Side-chain swaps in a nanobody designed against a bacterial plasmid stabilization system protein

Target, a bacterial plasmid stabilization system protein: MYRIVFHKLVEEDLKKIDKSDVEKIFKTIEKKLMIDPISFGKPLIGELKGCRRLRIGIYRVVYRFDGEKVLVFILKIGFRRNSEVYMEAAKRINLPKVMC

Starting nanobody, numbered sequentially along the chain: QVQLVESGGGSVQAGGSLRLSCAASGYSLRLMNVGWFRQAPGKEREGVAALTIFRFRAYYADSVKGRFTVSLDNAKNTVYLQMNSLKPEDTALYYCAAWEAVGSGGFRASDIDYWGQGTQVTVSA

Predicted complex (target, then binder):
């Protein structure tokens, strides 16, 4: 089972999301990404190369994982709206404490 | 790094109540498992109550069920332990604890990533 670590800015992401939807997102992360982060998400390209995304309804979870450390690092949780979540996640890649 | 600072301990007679607080800095407790452990003299540190990130459900040791309530205030980044109907056997040093998501074990002291310094609770007969 993978350990889940969140980028500290994910707290701000969650403030924009209805509480019941946050519960659904966290449940899906537990059921899918803790078990198999390769199978349940799709790889991203370009600036987010090495990261993956998990679709949860209208939401997207951008993450990276390390198989040797058995760790999933959640970069961004947001809405799919003209690739907005991916552009915002790309800004976080070069911030301090990006474990990927 | 996460820093945890407990407060609210003290002395109380059996049947009384206390509320412990644990303020966190450096990281949001909403994004972690968080809870309380205690250690009585001559005993091992034991889990008392916890809130897990993925279920937002409270877990309690059998000895405290119905008497203790754990809660989290996201705005203050503070976890609380409300202790009612206190008994002399609840006398212990109480520690705030935080740990990463499932896969860390949850209620074992060896699985905890961050500890507070502890706050003493003394319940006299």
């Amino acid at each position: 089972m993978y350990r889940i670590v969140f980028h500290k800015l994910v707290e701000e992401d969650l403030k924009k999301i209805d509480k019941s939807d946050v519960e659904k997102i966290f449940k899906t992360i537990e059921k899918k990404l803790m078990i198999d982060p390769i199978s349940f998400g799709k790889p991203l390209i370009g600036e987010l190369k090495g990261c993956r995304r998990l679709r949860i309804g209208i939401y997207r979870v951008v993450y990276r994982f390390d198989g040797e450390k058995v760790l999933v690092f959640i970069l961004k949780i947001g809405f799919r709206r003209n690739s907005e979540v991916y552009m915002e996640a790309a800004k976080r890649i070069n911030l301090p404490k990006v474990m990927c | 790094q996460v820093q945890l600072v407990e407060s609210g301990g003290g002395s109380v007679q059996a049947g009384g109540s206390l509320r412990l607080s644990c303020a966190a800095s450096g990281y949001s407790l909403r994004l972690m498992n968080v809870g309380w452990f205690r250690q009585a003299p001559g005993k091992e540190r034991e889990g008392v109550a916890a809130l897990t990130i993925f279920r937002f459900r409270a877990y309690y040791a059998d000895s405290v069920k119905g008497r203790f309530t754990v809660s989290l205030d996201n705005a203050k980044n503070t976890v609380y332990l409300q202790m009612n109907s206190l008994k002399p056997e609840d006398t212990a040093l109480y520690y705030c604890a935080a740990w990463e998501a499932v896969g860390s074990g949850g209620f074992r002291a060896s699985d905890i990533d961050y500890w507070g310094q502890g706050t003493q609770v003394t319940v006299s007969a």

Nothing was measured, and all structures and effects on binding are model predictions.

Trial 1. The binder received Y27K, F54T and D113P. Its Tyr27 (CDR1) had hydrogen-bonded to the backbone of target Phe6 and rested against Phe6 and Lys8. Phe54 (CDR2) had contacted target Ile4, Phe26, Ile29, Glu30 and Met34, and Asp113 (CDR3) had formed a salt bridge with target Arg3. Per the model, the swaps probably impaired recognition of the target, and they were dropped. No reliable complex emerged, plausibly because the aromatic packing and the charge pair went together.

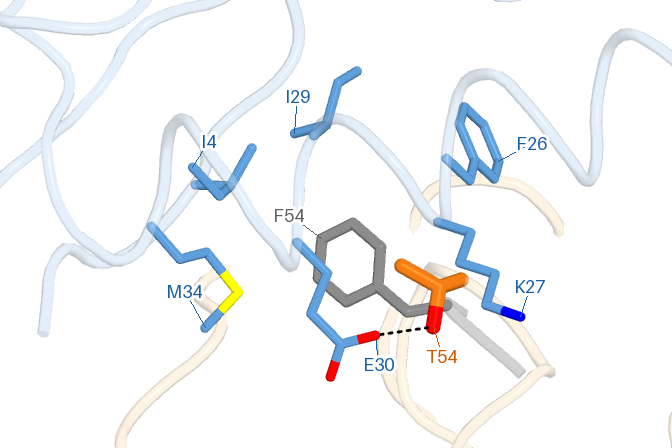
F54T beside target Ile4, Phe26, Ile29, Glu30 and Met34, with the old side chain gray, the new one orange and target residues blue. These views use one predicted model apiece and draw its polar contacts as dashes; some don't hold up in repeat predictions, and the text doesn't count them.

Trial 2. E100P replaced a CDR3 glutamate that had paired with target Arg3 and touched Val5. The predicted outcome for binding was an improvement, and this became the best design so far. Pro100 lay against both strand residues, while binder Tyr27 and Tyr114 reached target Met99 and binder Arg30 reached target Leu14. A compact, rigid ring apparently suited this surface better than a flexible acid, even without the salt bridge.

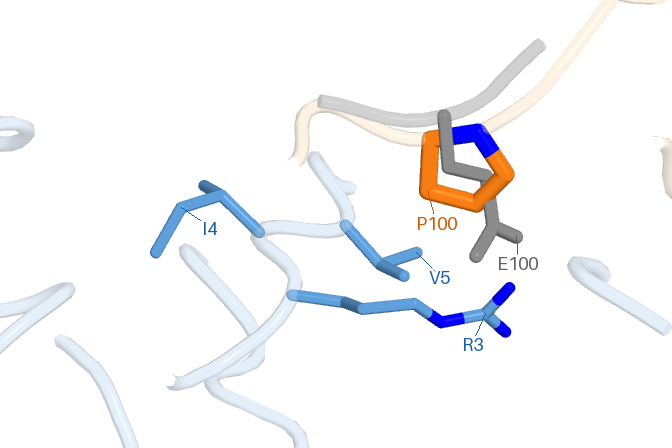
E100P beside target Arg3, Ile4 and Val5.

Trial 3. A101P and V102G followed in CDR3, where Ala101 had shared a backbone hydrogen bond with target Ile4 and Val102 had leaned on target Arg3. Predicted affinity improved greatly, and both swaps were carried forward. Pro101 kept the bond, Gly102 only grazed the target, and binder Gly103 gained a backbone bond with target Tyr2, although binder Arg30 left Leu14. A rigid residue followed by a flexible one may have let the loop follow the target's main chain further, but neither swap was tested alone.

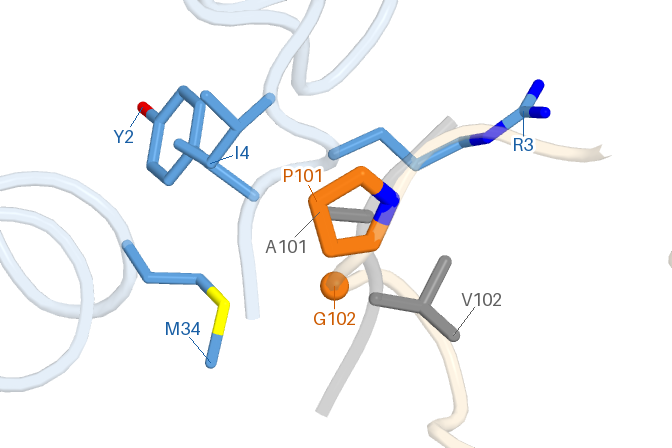
A101P and V102G beside target Tyr2, Arg3, Ile4 and Met34.

Trial 4. M32I in CDR1 was combined with S110E and D111S in CDR3. Met32 and Ser110 had made no lasting target contact, and Asp111 had brushed target Arg3. The swaps left the binder's modelled hold tighter, and all were kept. Ile32 settled against target Met99, Ser111 engaged Arg3 through a hydrogen bond involving the backbone, and Glu110 stayed clear of the target. Either new contact could have contributed.

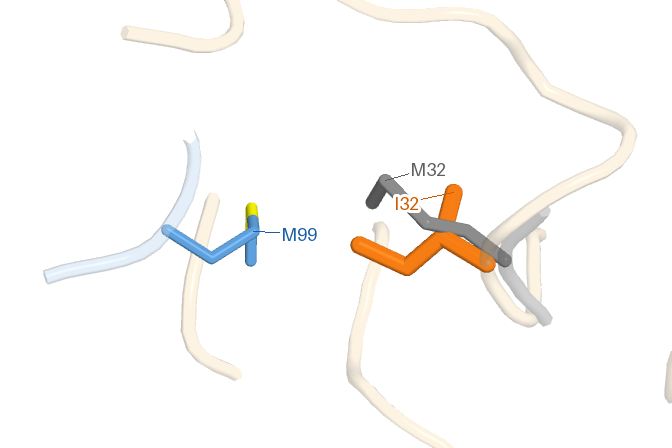
M32I beside target Met99.

Trial 5. I32M reverted the residue touching target Met99, and I53P replaced a CDR2 residue in light contact with target Phe6 and Phe26. Introducing the pair decreased predicted affinity, so it was discarded. Met32 lost Met99, as did binder Tyr27, Pro53 only skimmed Phe26, and binder Phe54 left target Glu30. Thinner packing around either loop might explain the decline.

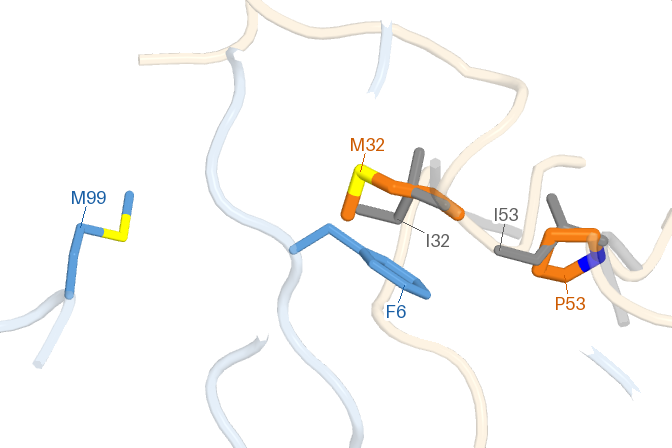
I32M and I53P beside target Phe6 and Met99.

Trial 6. I53P was tried with W99A and E110S in CDR3. Binder Ile53 had grazed target Phe6 and Phe26, Trp99 had grazed target Arg3, and Glu110 had no stable partner. Against the best design so far, the variant likely lost on binding and was set aside. Pro53 and Ser110 made no steady contact, and Ala99 still brushed Arg3. Binder Phe54 gained target Leu14 but lost Ile4, Phe6 and Ile29, suggesting that it had slipped from its hydrophobic seat.

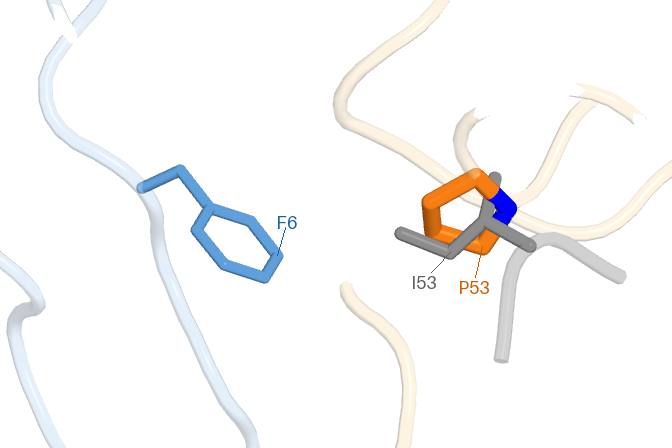
I53P beside target Phe6.

Trial 7. I32M, R55G and P100E were applied together. Binder Ile32 had touched target Met99, Arg55 (CDR2) had formed a salt bridge with target Glu30, and Pro100 had covered target Arg3, Val5 and Met99. The model indicated that recognition was probably severely impaired, and the swaps were rejected. The binder could not be placed reliably, perhaps because nonpolar packing and a charge pair were removed at once.

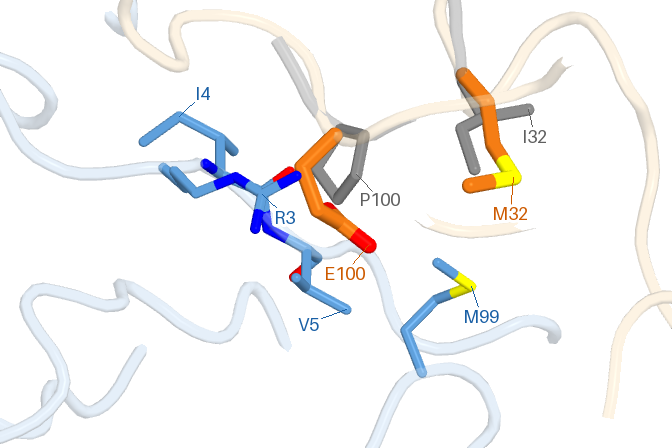
P100E and I32M, laid onto the earlier design's pose, beside target Arg3, Ile4, Val5 and Met99.

Trial 8. I53P and W99A were made without E110S, again replacing light contacts with target Phe6 and Phe26, and with Arg3, respectively. The computed outcome was a steep decline in binding, and neither swap was retained. Pro53 now pressed on Phe26 and Ala99 stayed near Arg3, but binder Phe54 lost target Ile29 and Glu30, and binder Ser28 lost its packing with target Glu11. The original residues may have supported the loops indirectly. The contacts did not explain why this fared worse than trial 6.

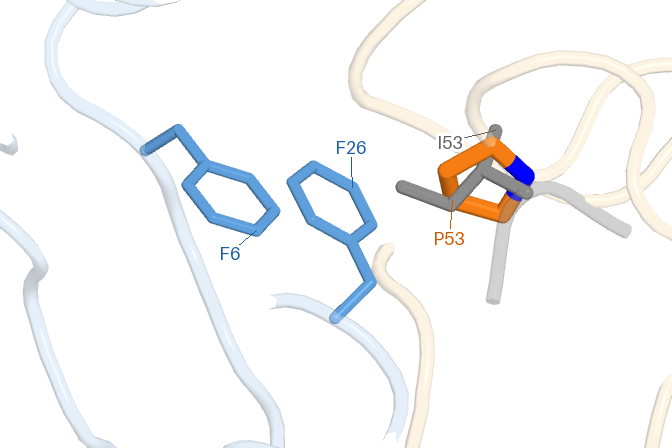
I53P beside target Phe6 and Phe26.

Trial 9. Y27A and G103K were paired. Binder Tyr27 had bonded to the backbone of target Phe6 and contacted Phe6, Lys8 and Met99, while Gly103 had bonded to the backbone of target Tyr2. Predicted affinity diminished sharply, and the pair was dropped. The model found no dependable binding arrangement. Alanine could not supply the ring's surface, and lysine may have crowded a main-chain contact, but the effects were not separable.

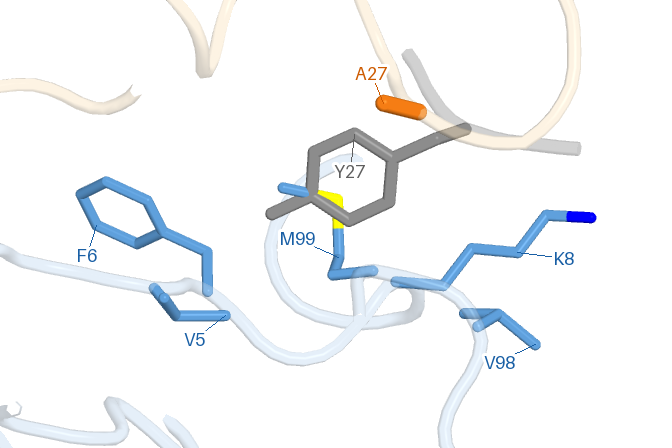
Y27A beside target Val5, Phe6, Lys8, Val98 and Met99.

Trial 10. P101V changed the binder residue that was backbone-bonded to target Ile4. It left the modelled hold looser, so proline stayed. Val101 made the same bond, and the contacts therefore did not explain the loss. Proline's restriction of the backbone may have helped to shape the loop in advance.

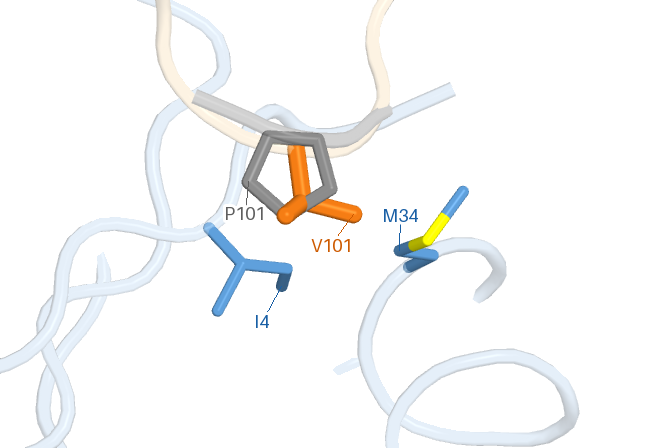
P101V beside target Ile4 and Met34.

Trial 11. P100W replaced the binder proline lying against target Arg3, Val5 and Met99. Introducing it greatly decreased predicted affinity, and it was not kept. No trustworthy complex was obtained. The indole was probably too bulky for a site where the loop ran close to the target strand, and proline's rigidity was also lost.

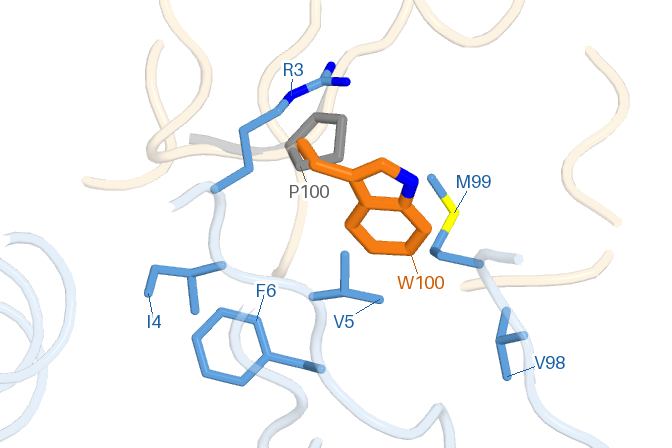
P100W, laid onto the earlier design's pose, beside target Arg3, Ile4, Val5, Phe6, Val98 and Met99.

Trial 12. R55K and W99D altered the binder's salt bridge to target Glu30 and its slight contact with target Arg3. The variant likely lost on binding to the best design so far and was discarded. Lys55 kept the bridge, Asp99 formed one with Arg3, binder Arg30 paired with target Glu11, and binder Phe56 reached target Lys27. Binder Phe54, however, lost target Ile29. Exposed charge pairs often yield little in water and may not have offset the lost packing.

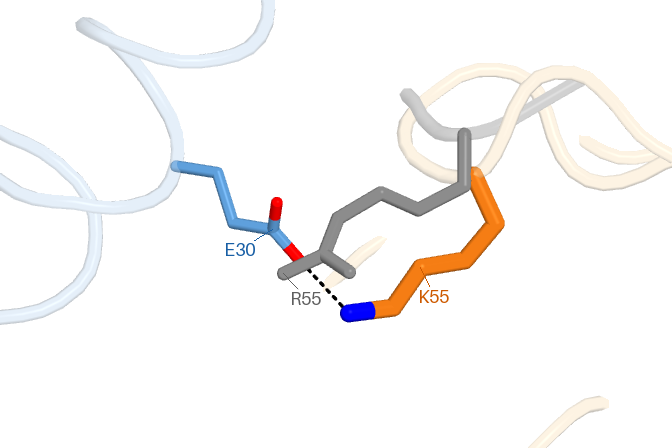
R55K beside target Glu30.

Trial 13. Y27W and I32S changed CDR1 residues that had both touched target Met99, with Tyr27 also engaging target Phe6 and Lys8. Per the model, the pair probably impaired recognition severely, and it was rejected. The binder's placement became uncertain. Tryptophan lacked tyrosine's hydroxyl and may have fitted poorly, while serine offered little to a methionine, so either could have been responsible.

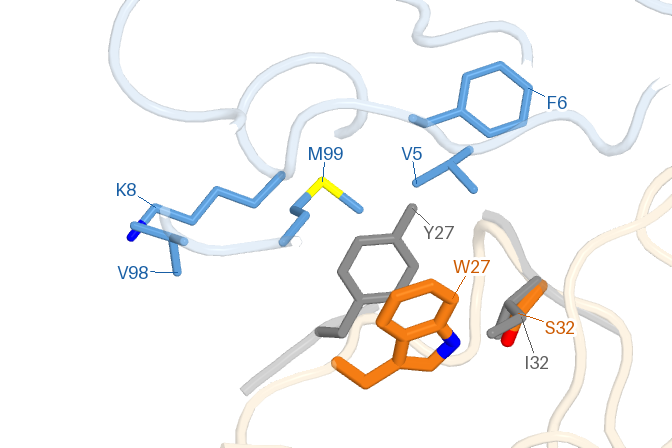
Y27W and I32S beside target Val5, Phe6, Lys8, Val98 and Met99.

Trial 14. W99F and G103Y were made in CDR3, where Trp99 had brushed target Arg3 and Gly103 had bonded to the backbone of target Tyr2. The predicted result was a large decline in binding, and both were dropped. Phe99 made no lasting contact, and Tyr103 lay against Arg3 without the Tyr2 bond. Together with trial 9, this suggested that position 103 needed glycine, although neither trial isolated it.

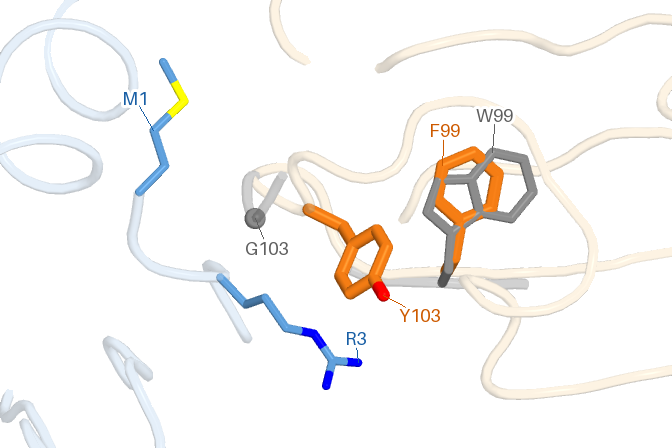
G103Y and W99F beside target Met1 and Arg3.

Trial 15. P100V and P101G removed the binder prolines that had contacted target Arg3, Val5 and Met99 and bonded to target Ile4, respectively. Computed affinity diminished, and the prolines were retained. Val100 kept Arg3 and Val5 but missed Met99, and Gly101 preserved the backbone bond. Binder Arg30 regained target Leu14, while binder Ser28 lost a hydrogen bond to target Glu11. A more flexible loop plausibly paid a higher price to become ordered.

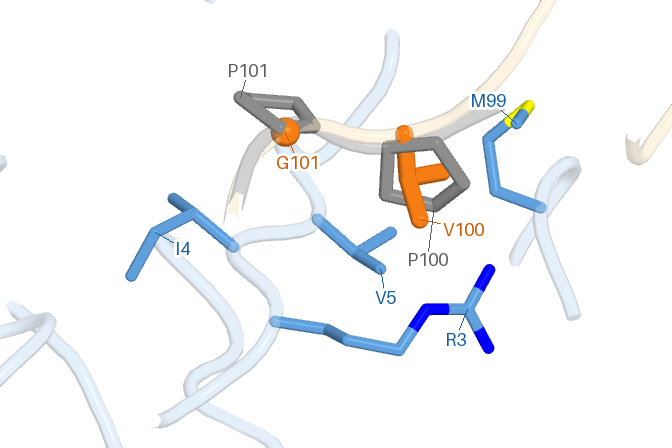
P100V and P101G beside target Arg3, Ile4, Val5 and Met99.

Trial 16. D113N neutralized the binder aspartate paired with target Arg3. It left the predicted hold much looser and was rejected. The binder shifted on the target, and Asn113 merely grazed target Lys19. Because asparagine nearly matches aspartate in size, the charge probably served to fix the binder's orientation.

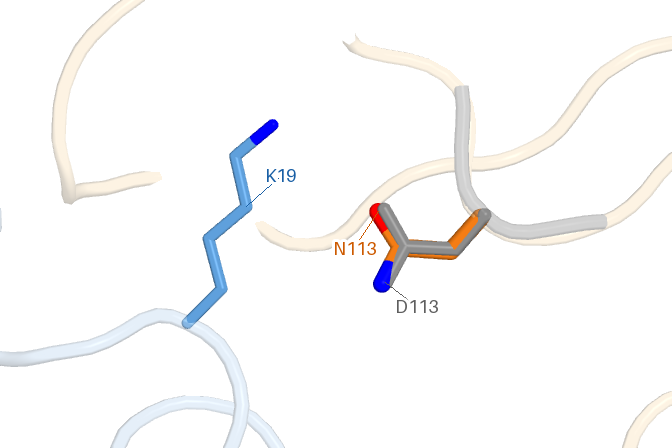
D113N beside target Lys19, with the old binder laid onto the new pose.

Trial 17. L31M replaced a CDR1 leucine nestled among target Phe6, Lys8, Val10 and Glu11. Introducing it decreased predicted affinity, so leucine stayed. Met31 kept Phe6 and Glu11 and reached Leu14, but gave up Lys8 and Val10. Binder Arg30 paired with Glu11 and binder Ile53 closed on Phe6, while binder Ser28 no longer rested against Glu11. Branched leucine seemed to fill this spot beside the helix better than a longer, flexible chain.

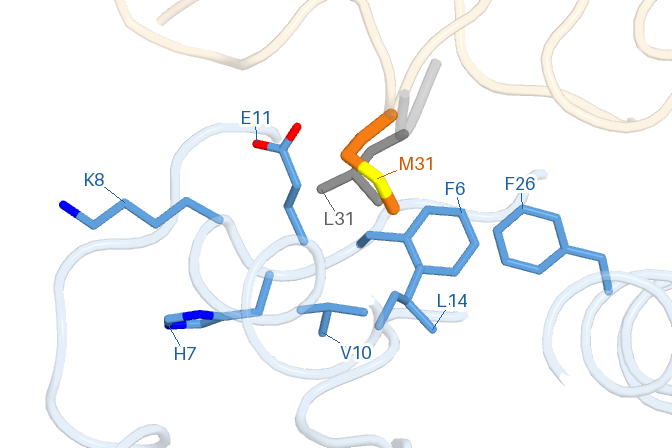
L31M beside target Phe6, His7, Lys8, Val10, Glu11, Leu14 and Phe26.

Trial 18. R55N replaced the binder arginine paired with target Glu30. Against the best design so far, it likely lost on binding and was not adopted. Asn55 made no stable contact, and neighboring Phe54 lost target Ile29, as it had with lysine in trial 12. Arginine may therefore have both supplied a charge and steadied the adjacent ring.

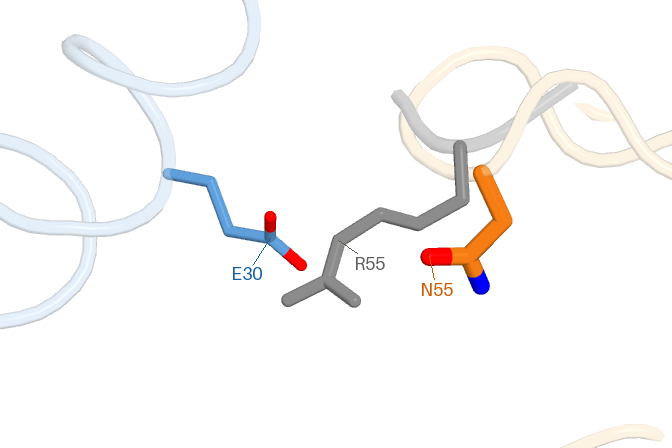
R55N beside target Glu30.

The best design overall came from trial 4 and carried M32I, E100P, A101P, V102G, S110E and D111S. Its interface was modelled with confidence, and it was predicted to bind far better than the start.

Final sequence: QVQLVESGGGSVQAGGSLRLSCAASGYSLRLINVGWFRQAPGKEREGVAALTIFRFRAYYADSVKGRFTVSLDNAKNTVYLQMNSLKPEDTALYYCAAWPPGGSGGFRAESIDYWGQGTQVTVSA

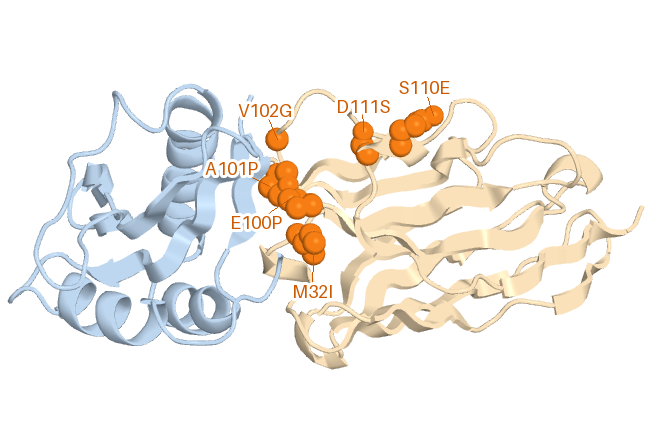
The final complex, with the target pale blue, the binder pale orange and side chains that differ from the start as orange spheres.

The predictions favored a CDR3 that followed the target's N-terminal strand, with prolines at 100 and 101, glycines at 102 and 103, and backbone bonds to target Ile4 and Tyr2. Target Arg3 called for a negative charge at binder position 113, accompanied by Ser111, and target Glu30 for an arginine at 55. The favored packing placed binder Phe54 on the hydrophobic patch around target Phe26, Ile29 and Met34, Tyr27 and Leu31 beside target Phe6, and Ile32 and Tyr114 against target Met99, though several of these were never varied alone. The predictions disfavored bulk at binder position 100, loss of proline at 101 and a neutral residue at 113. Less certainly, they disfavored large side chains at 103, proline at 53, replacement of Tyr27 or Trp99, and extra salt bridges gained at the expense of packing.